How can a binder grip a surface where oily side chains sit among acidic ones and exposed backbone? It has to cover the nonpolar patches without stranding polar groups that need water or a hydrogen-bond partner. That is the problem facing a 94-residue minibinder at this site on a group 2 family glycosyl transferase from Psychrobacter.

Target: MAKIIHDEFNCIDRIALTDDPVSDFSVVMQGIQLDCRLNQKVKNDYLIVTPNGAVDRTKVELPAFARWNWHGIFNSNILAISDPTLHFDQNIPIGWFAGTKYQNVAAFVADVVVKVASLLDIPPNKIVFWGSSAGGFASISLASEIDGACFVSANGQTDILNYYAGHIEHFRRVFDPNFSAESLASKYPEKWSAITALQNSYDAMKSTHGVIVQNIVDAKHYNEHYIPFCNHFHLPIEGGSVEKLNLHSLLFSHEKGHGPEPAEIAKQVVEEYLPKLLGENK

Starting binder: MKYSIEGLKINIRESEKKVGLVKIDGDKFSLQLPVKGRMIDIEVNRNLVTEEEVKEAFKEVEEYFKNEPEEVRKVLKKMLKLALKLIFSWIRSR

This is the structural model for those sequences.
Amino acid sequence: MAKIIHDEFNCIDRIALTDDPVSDFSVVMQGIQLDCRLNQKVKNDYLIVTPNGAVDRTKVELPAFARWNWHGIFNSNILAISDPTLHFDQNIPIGWFAGTKYQNVAAFVADVVVKVASLLDIPPNKIVFWGSSAGGFASISLASEIDGACFVSANGQTDILNYYAGHIEHFRRVFDPNFSAESLASKYPEKWSAITALQNSYDAMKSTHGVIVQNIVDAKHYNEHYIPFCNHFHLPIEGGSVEKLNLHSLLFSHEKGHGPEPAEIAKQVVEEYLPKLLGENK
Amino acid sequence: MKYSIEGLKINIRESEKKVGLVKIDGDKFSLQLPVKGRMIDIEVNRNLVTEEEVKEAFKEVEEYFKNEPEEVRKVLKKMLKLALKLIFSWIRSR
């Protein structure tokens, strides 16, 4: 087994990449620790960034890297990122890359991602955040920090208040234990809603865009996350596009319901949607 | 099982596939629904079928599954409810 080399940086400007096909590093500053795994086994002119979803803290020690080895499906470099929010509590399984009231995790992660992309000669409009569930939420919110960046959100939450009560309560306690979830979502709407985060990017005249991918059998996410997202952005719920936003909806059905997107669907996104998102026409 | 009227086709076949695709091609909406060892293929042309005709076709699908185990019928009802929502949105978008 090849040794994965781990470096730690305390300044974004000091991030340096190695020649290793797979390497781990951390960026620790502003009270935030971002752990990364860069996979360069397949190189391309775009970068897929993979935020993790839920972590069973009884089985998995941080960092938690999702899809880090999907280079055959993505046909690209991969930067897997582990949610810094999870470092603030020993037991919390989902943090949505939202941080706490004290840390702007999304902005920090976005800055690190842009720096890594620049070291790979990849411009911001070739950065694609890709995740499922909480990673889907994060993909939208993180892409919203970067003008021109893209997201792929599969079976993702789009509003933390619409998720399961136990997860909301854990997150609330980590975010700010002194206030109700409803109060915090009202005060920090861009941290609690991917819909708000994306809308804010449009209000700031950014060209963030992407595809929301949804299993229609995943009833909770279809009804409580996918539908509100589509309605807000006037995206056809049956599948389609809002061309002026380069925003797309893609449906599939899988009998198991909630979970990561199947390989068949991931390949469809790479083949049919990435060219639209990245401006490639082959 | 096959159900066919102008603008609407439904085919129920045996299948081990667990993933169904959803596609739009012009005025045609195609939907595959996996239901425990079977695949329900639905094609709808928004210009040639009414919402009432879709509802009647879905009643025939439910009738076809009436003697299946409760767990299968629950999955079917869930999938058909979601499919109706999508298909009605498709018809109304013309």

All structures and outcomes here are computed, with no experimental confirmation. At the start, a binder loop spanning Lys18 to Gly20 hydrogen-bonds to the backbone of target Ser253 and Glu255. The binder's third strand meets target Leu251 and Phe252, while its second helix lies across target Ile216, Val217, Tyr222 and Glu238. Each trial alters the running best, initially this design.

## Trial 1: W90K

Does the binder bind the target better with W90K?

Prediction: No, far worse. Binder Trp90, on the second helix, rests against target Glu238. Lysine might seem a natural partner for that acid, but the variant has no reliably predicted pose. The broad ring probably supplies packing that a flexible chain cannot, and Trp90 stays.

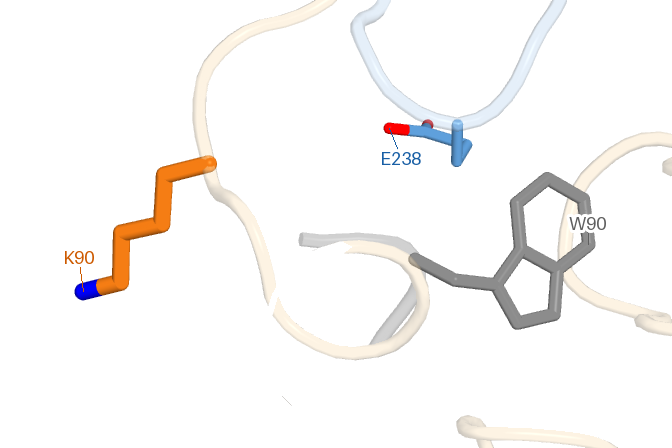
W90K is overlaid on the earlier design's pose beside target Glu238, with the old side chain gray, the new one orange and the target blue. These views use one predicted model apiece and draw its polar contacts as dashes; the description keeps to bonds found in a majority of the models.

## Trial 2: K18D

How would K18D change the interaction with the target?

Prediction: It would strengthen it. In the binder's loop, Lys18 leans on target Glu255. Aspartate keeps the backbone hydrogen bond to Glu255 but packs against target His254 and hydrogen-bonds to it. A shorter side chain without positive charge may suit the histidine's surroundings. K18D is carried forward.

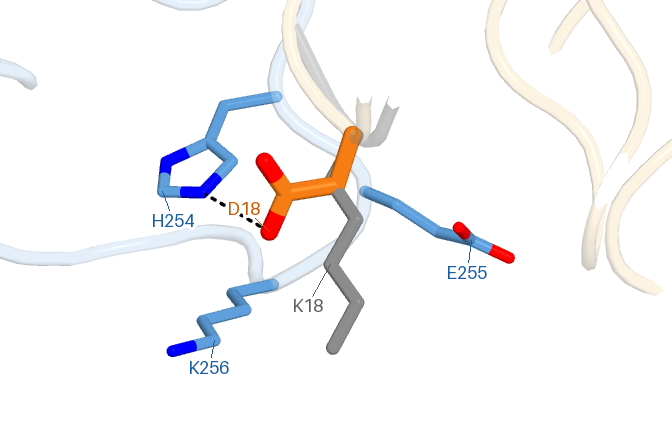
K18D is shown with target His254, Glu255 and Lys256.

## Trial 3: P34R and V35Y

Are P34R and V35Y together favourable or unfavourable for binding?

Prediction: Unfavourable. On the binder's fourth strand, Pro34 sits against target Glu255, whereas arginine only grazes it and Ser253. Binder position 35 hardly reaches Glu255 as either valine or tyrosine. Binder Asp18 also loses its hold on target His254 and Glu255, suggesting a disturbed loop. Neither mutation can be blamed alone, and both are dropped.

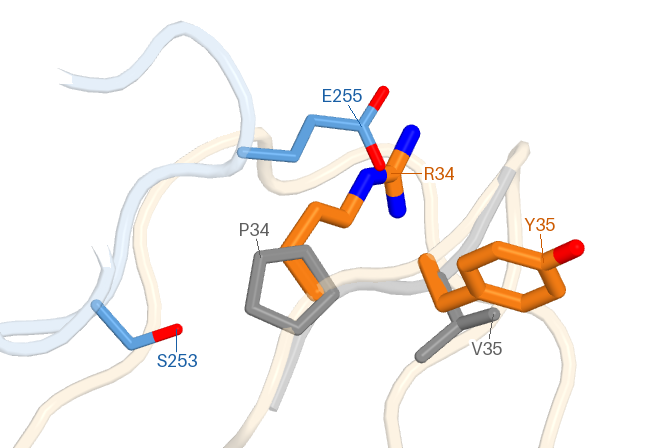
P34R and V35Y are shown with target Ser253 and Glu255.

## Trial 4: L82A

Does L82A make the binder bind better?

Prediction: Yes, far better. On the binder's second helix, Leu82 touches target Tyr222, while alanine settles against Ile216 and Val217 instead. Binder Met79 gains contact with target His254, although binder Asp18 loses its hydrogen bonds. The small methyl group plausibly lets the helix seat more snugly. L82A joins the running best.

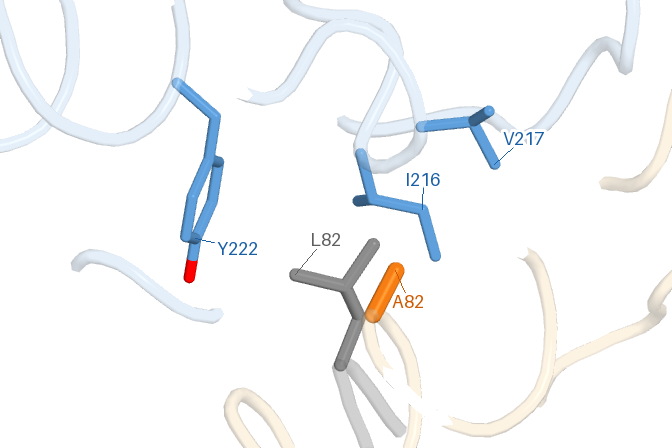
L82A is shown with target Ile216, Val217 and Tyr222.

## Trial 5: V22I and F29L

What would V22I and F29L do to the interaction?

Prediction: They would strengthen it. On the binder's third strand, Ile22 keeps valine's contacts with target Leu251 and Phe252 and also reaches Ile216. On its fourth strand, position 29 only brushes target Glu238 before and after. Fuller hydrophobic packing is a reasonable explanation, but neither mutation is tested alone. Both are kept.

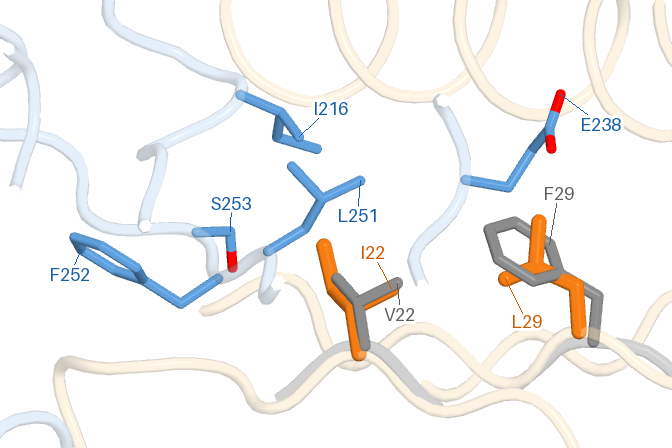
V22I and F29L are shown with target Ile216, Glu238, Leu251, Phe252 and Ser253.

## Trial 6: K17R and A82T

Is combining K17R with A82T favourable or unfavourable?

Prediction: Strongly unfavourable. In the binder's loop, Arg17 forms a salt bridge with target Glu264, which lysine scarcely reaches. Binder Thr82 keeps target Ile216 but trades Val217 for Tyr222. The loop gains hydrogen bonds, yet binder Lys36, Val75 and Lys78 all let go of target Glu255. Branched threonine may displace the helix, though the mutations' effects cannot be separated. Neither is kept.

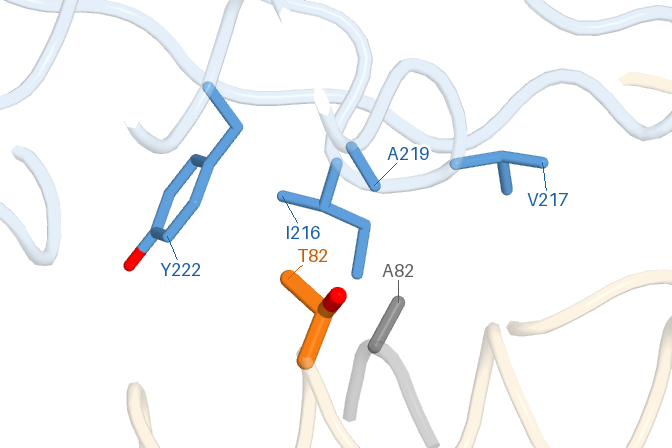
A82T is shown with target Ile216, Val217, Ala219 and Tyr222.

## Trial 7: L86F

Is binding better with L86F?

Prediction: No, worse. Leu86, on the binder's second helix, contacts target Glu238 and Leu251, and phenylalanine adds Ile216 and Tyr222. However, binder Ser89 loses its hydrogen bond to target Glu238, and binder Ile24 leaves target Gly239. The ring seems to make room at its neighbours' expense, so Leu86 stays.

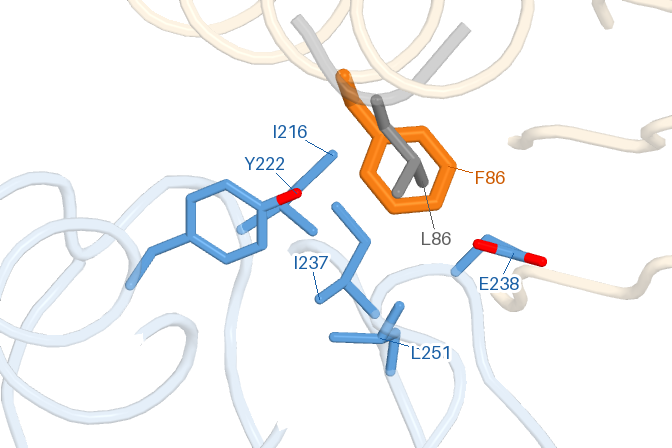
L86F is shown with target Ile216, Tyr222, Ile237, Glu238 and Leu251.

## Trial 8: A82L

How would A82L affect the interaction?

Prediction: It would weaken it greatly. Leucine touches target Ile216 and Val217 as alanine does. Binder Asp18 regains a hydrogen bond to target His254, but binder Met79 loses that histidine and binder Lys78 loses its bond to the backbone of target Glu255. This supports the inference that bulk here unseats the helix. Ala82 is retained.

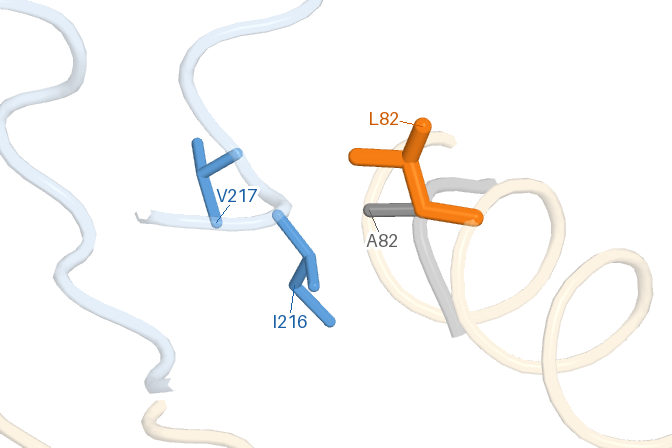
A82L is shown with target Ile216 and Val217.

## Trial 9: E63D

Is E63D favourable or unfavourable for binding?

Prediction: Neither; it looks neutral. Position 63 lies on the binder's first helix, where neither acid makes lasting contact with the target. Shortening the side chain while keeping its charge presumably leaves the interface alone. The running best is unchanged.

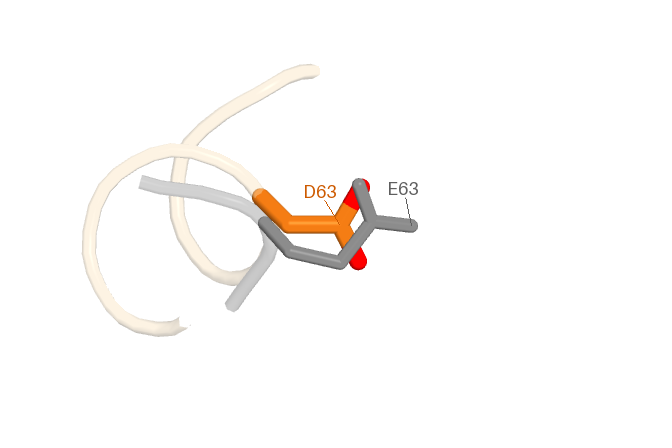
E63D is shown with no target residue near enough to draw.

## Trial 10: M79L

Does the binder hold the target better with M79L?

Prediction: No, worse. From the binder's second helix, Met79 spans target Val217, His254 and Glu255, whereas leucine keeps only Val217. Both are hydrophobic, so methionine's longer, unbranched reach is the likely difference. Met79 stays.

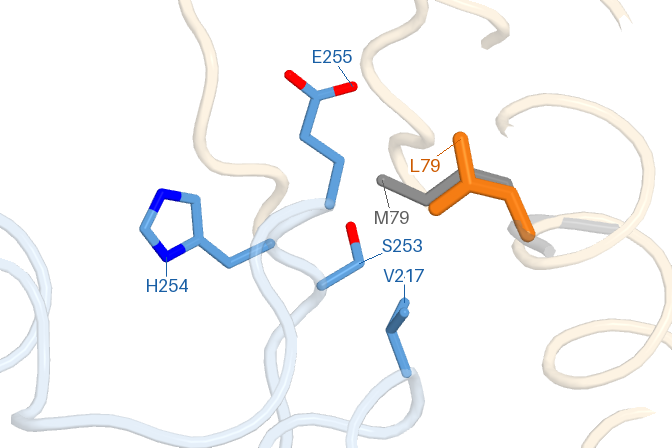
M79L is shown with target Val217, Ser253, His254 and Glu255.

## Trial 11: V19L

How would V19L change the interaction?

Prediction: It would weaken it. Val19, in the binder's loop, nestles against target His254, Pro262 and Ile265. Leucine adds Phe252 and Glu264, but binder Lys78, Met79 and Ala82 lose contacts with target Glu255, His254 and Val217, respectively. A larger loop residue may shift the helix. The mutation is dropped.

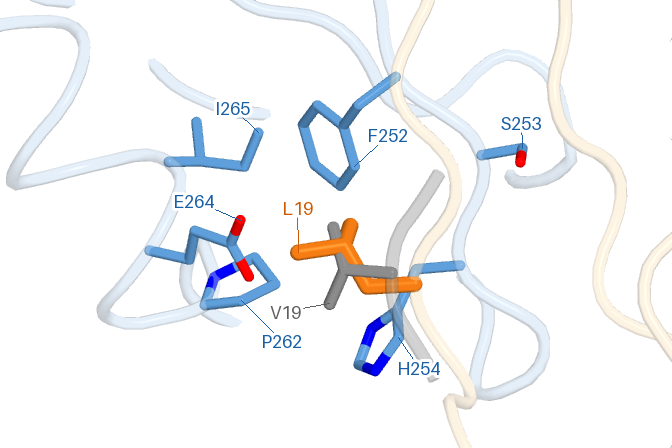
V19L is shown with target Phe252, Ser253, His254, Pro262, Glu264 and Ile265.

## Trial 12: K85M

Does K85M help or hinder binding?

Prediction: Neither; it comes out about the same. On the binder's second helix, lysine and methionine alike only skim target Asn223, so the charge appears to matter little. The running best keeps Lys85.

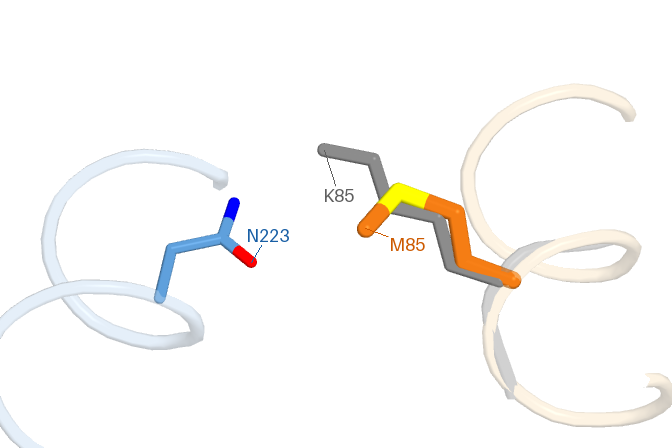
K85M is shown with target Asn223.

## Trial 13: S93N

Does the binder bind better with S93N?

Prediction: No, about the same. Near the end of the binder's second helix, either polar side chain makes only glancing contact with target Glu238, probably too little to matter. Ser93 remains.

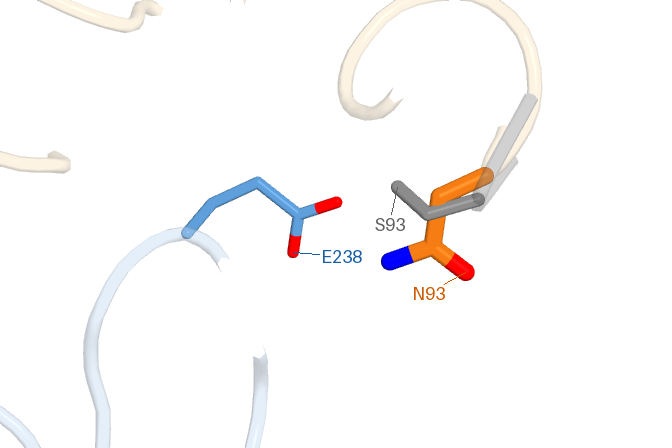
S93N is shown with target Glu238.

## Trial 14: G20S

What would G20S do to the interaction?

Prediction: It would weaken it greatly. In the binder's loop, Gly20 pairs backbone to backbone with target Ser253. Serine keeps that bond and adds further hydrogen bonding, and its loop neighbours gain packing, so the contacts do not explain the result. Glycine may allow a backbone shape that strains serine. Gly20 stays.

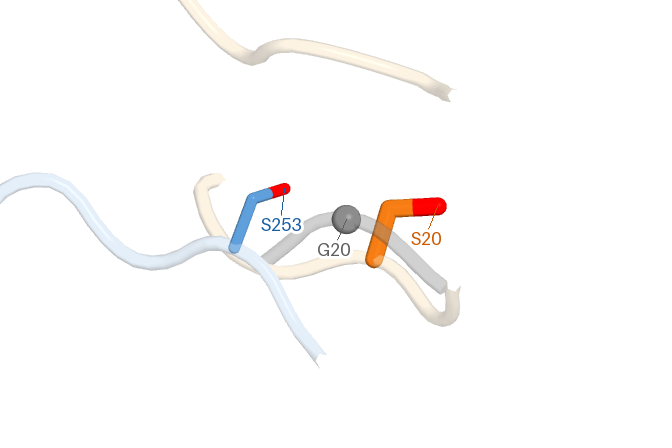
G20S is shown with target Ser253.

## Trial 15: D18I

Is D18I favourable or unfavourable for binding?

Prediction: Neither; it looks neutral. In the running best, binder Asp18 simply rests against target His254, and isoleucine does likewise. The earlier gain from K18D may therefore owe more to meeting His254, or removing lysine, than to negative charge. Asp18 is retained.

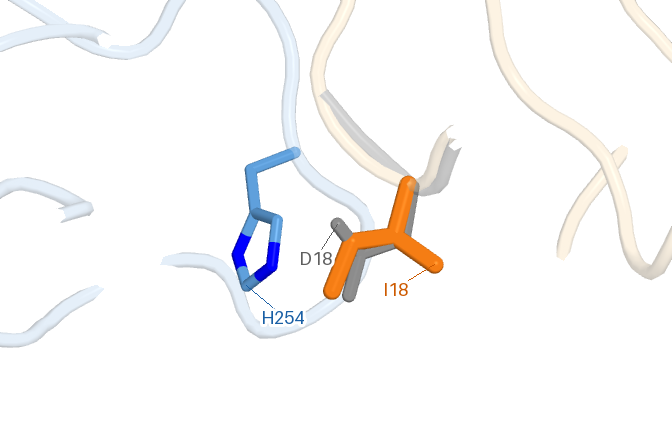
D18I is shown with target His254.

## What this target wants

The overall best design comes from trial 5 and carries K18D, V22I, F29L and L82A. It is predicted to bind far better than the starting design, with a confidently modelled interface.

Final binder: MKYSIEGLKINIRESEKDVGLIKIDGDKLSLQLPVKGRMIDIEVNRNLVTEEEVKEAFKEVEEYFKNEPEEVRKVLKKMLKAALKLIFSWIRSR

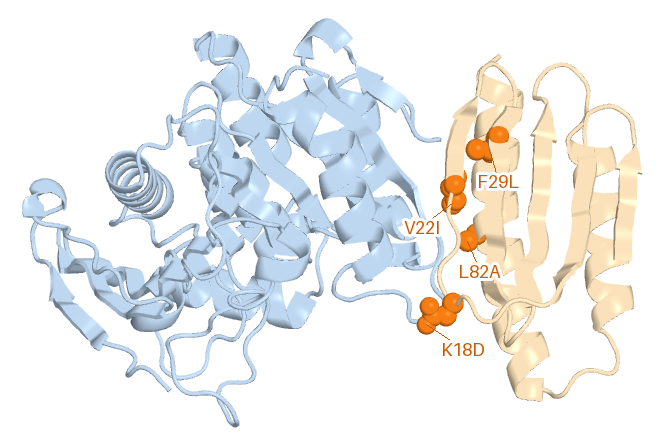
The final complex has the target in pale blue and the binder in pale orange, with side chains that differ from the start as orange spheres.

Along the binder's second helix, the predictions favour tiny Ala82 against target Ile216 and Val217, flexible Met79 reaching target His254, medium-sized Leu86 against target Leu251, and aromatic Trp90 on target Glu238. In the binder's loop, they favour compact Val19, Gly20 paired with target Ser253, and either aspartate or isoleucine at position 18. Binder Ile22, favoured together with Leu29, covers target Ile216, Leu251 and Phe252.

Polar contacts complete the modelled interface: binder Lys36 and Lys78 engage target Glu255, binder Gln32 bonds to target Ser253, and binder Ser89 bonds to target Glu238. The mutations tried at binder positions 63, 85 and 93 make little difference.

The predictions argue against enlarging binder residues 19, 20, 82 or 86, placing leucine at 79 or lysine at 90, and combining P34R with V35Y. Above all, they favour side chains that let the loop and helix sit on the target together, since a contact gained in one place can cost others elsewhere.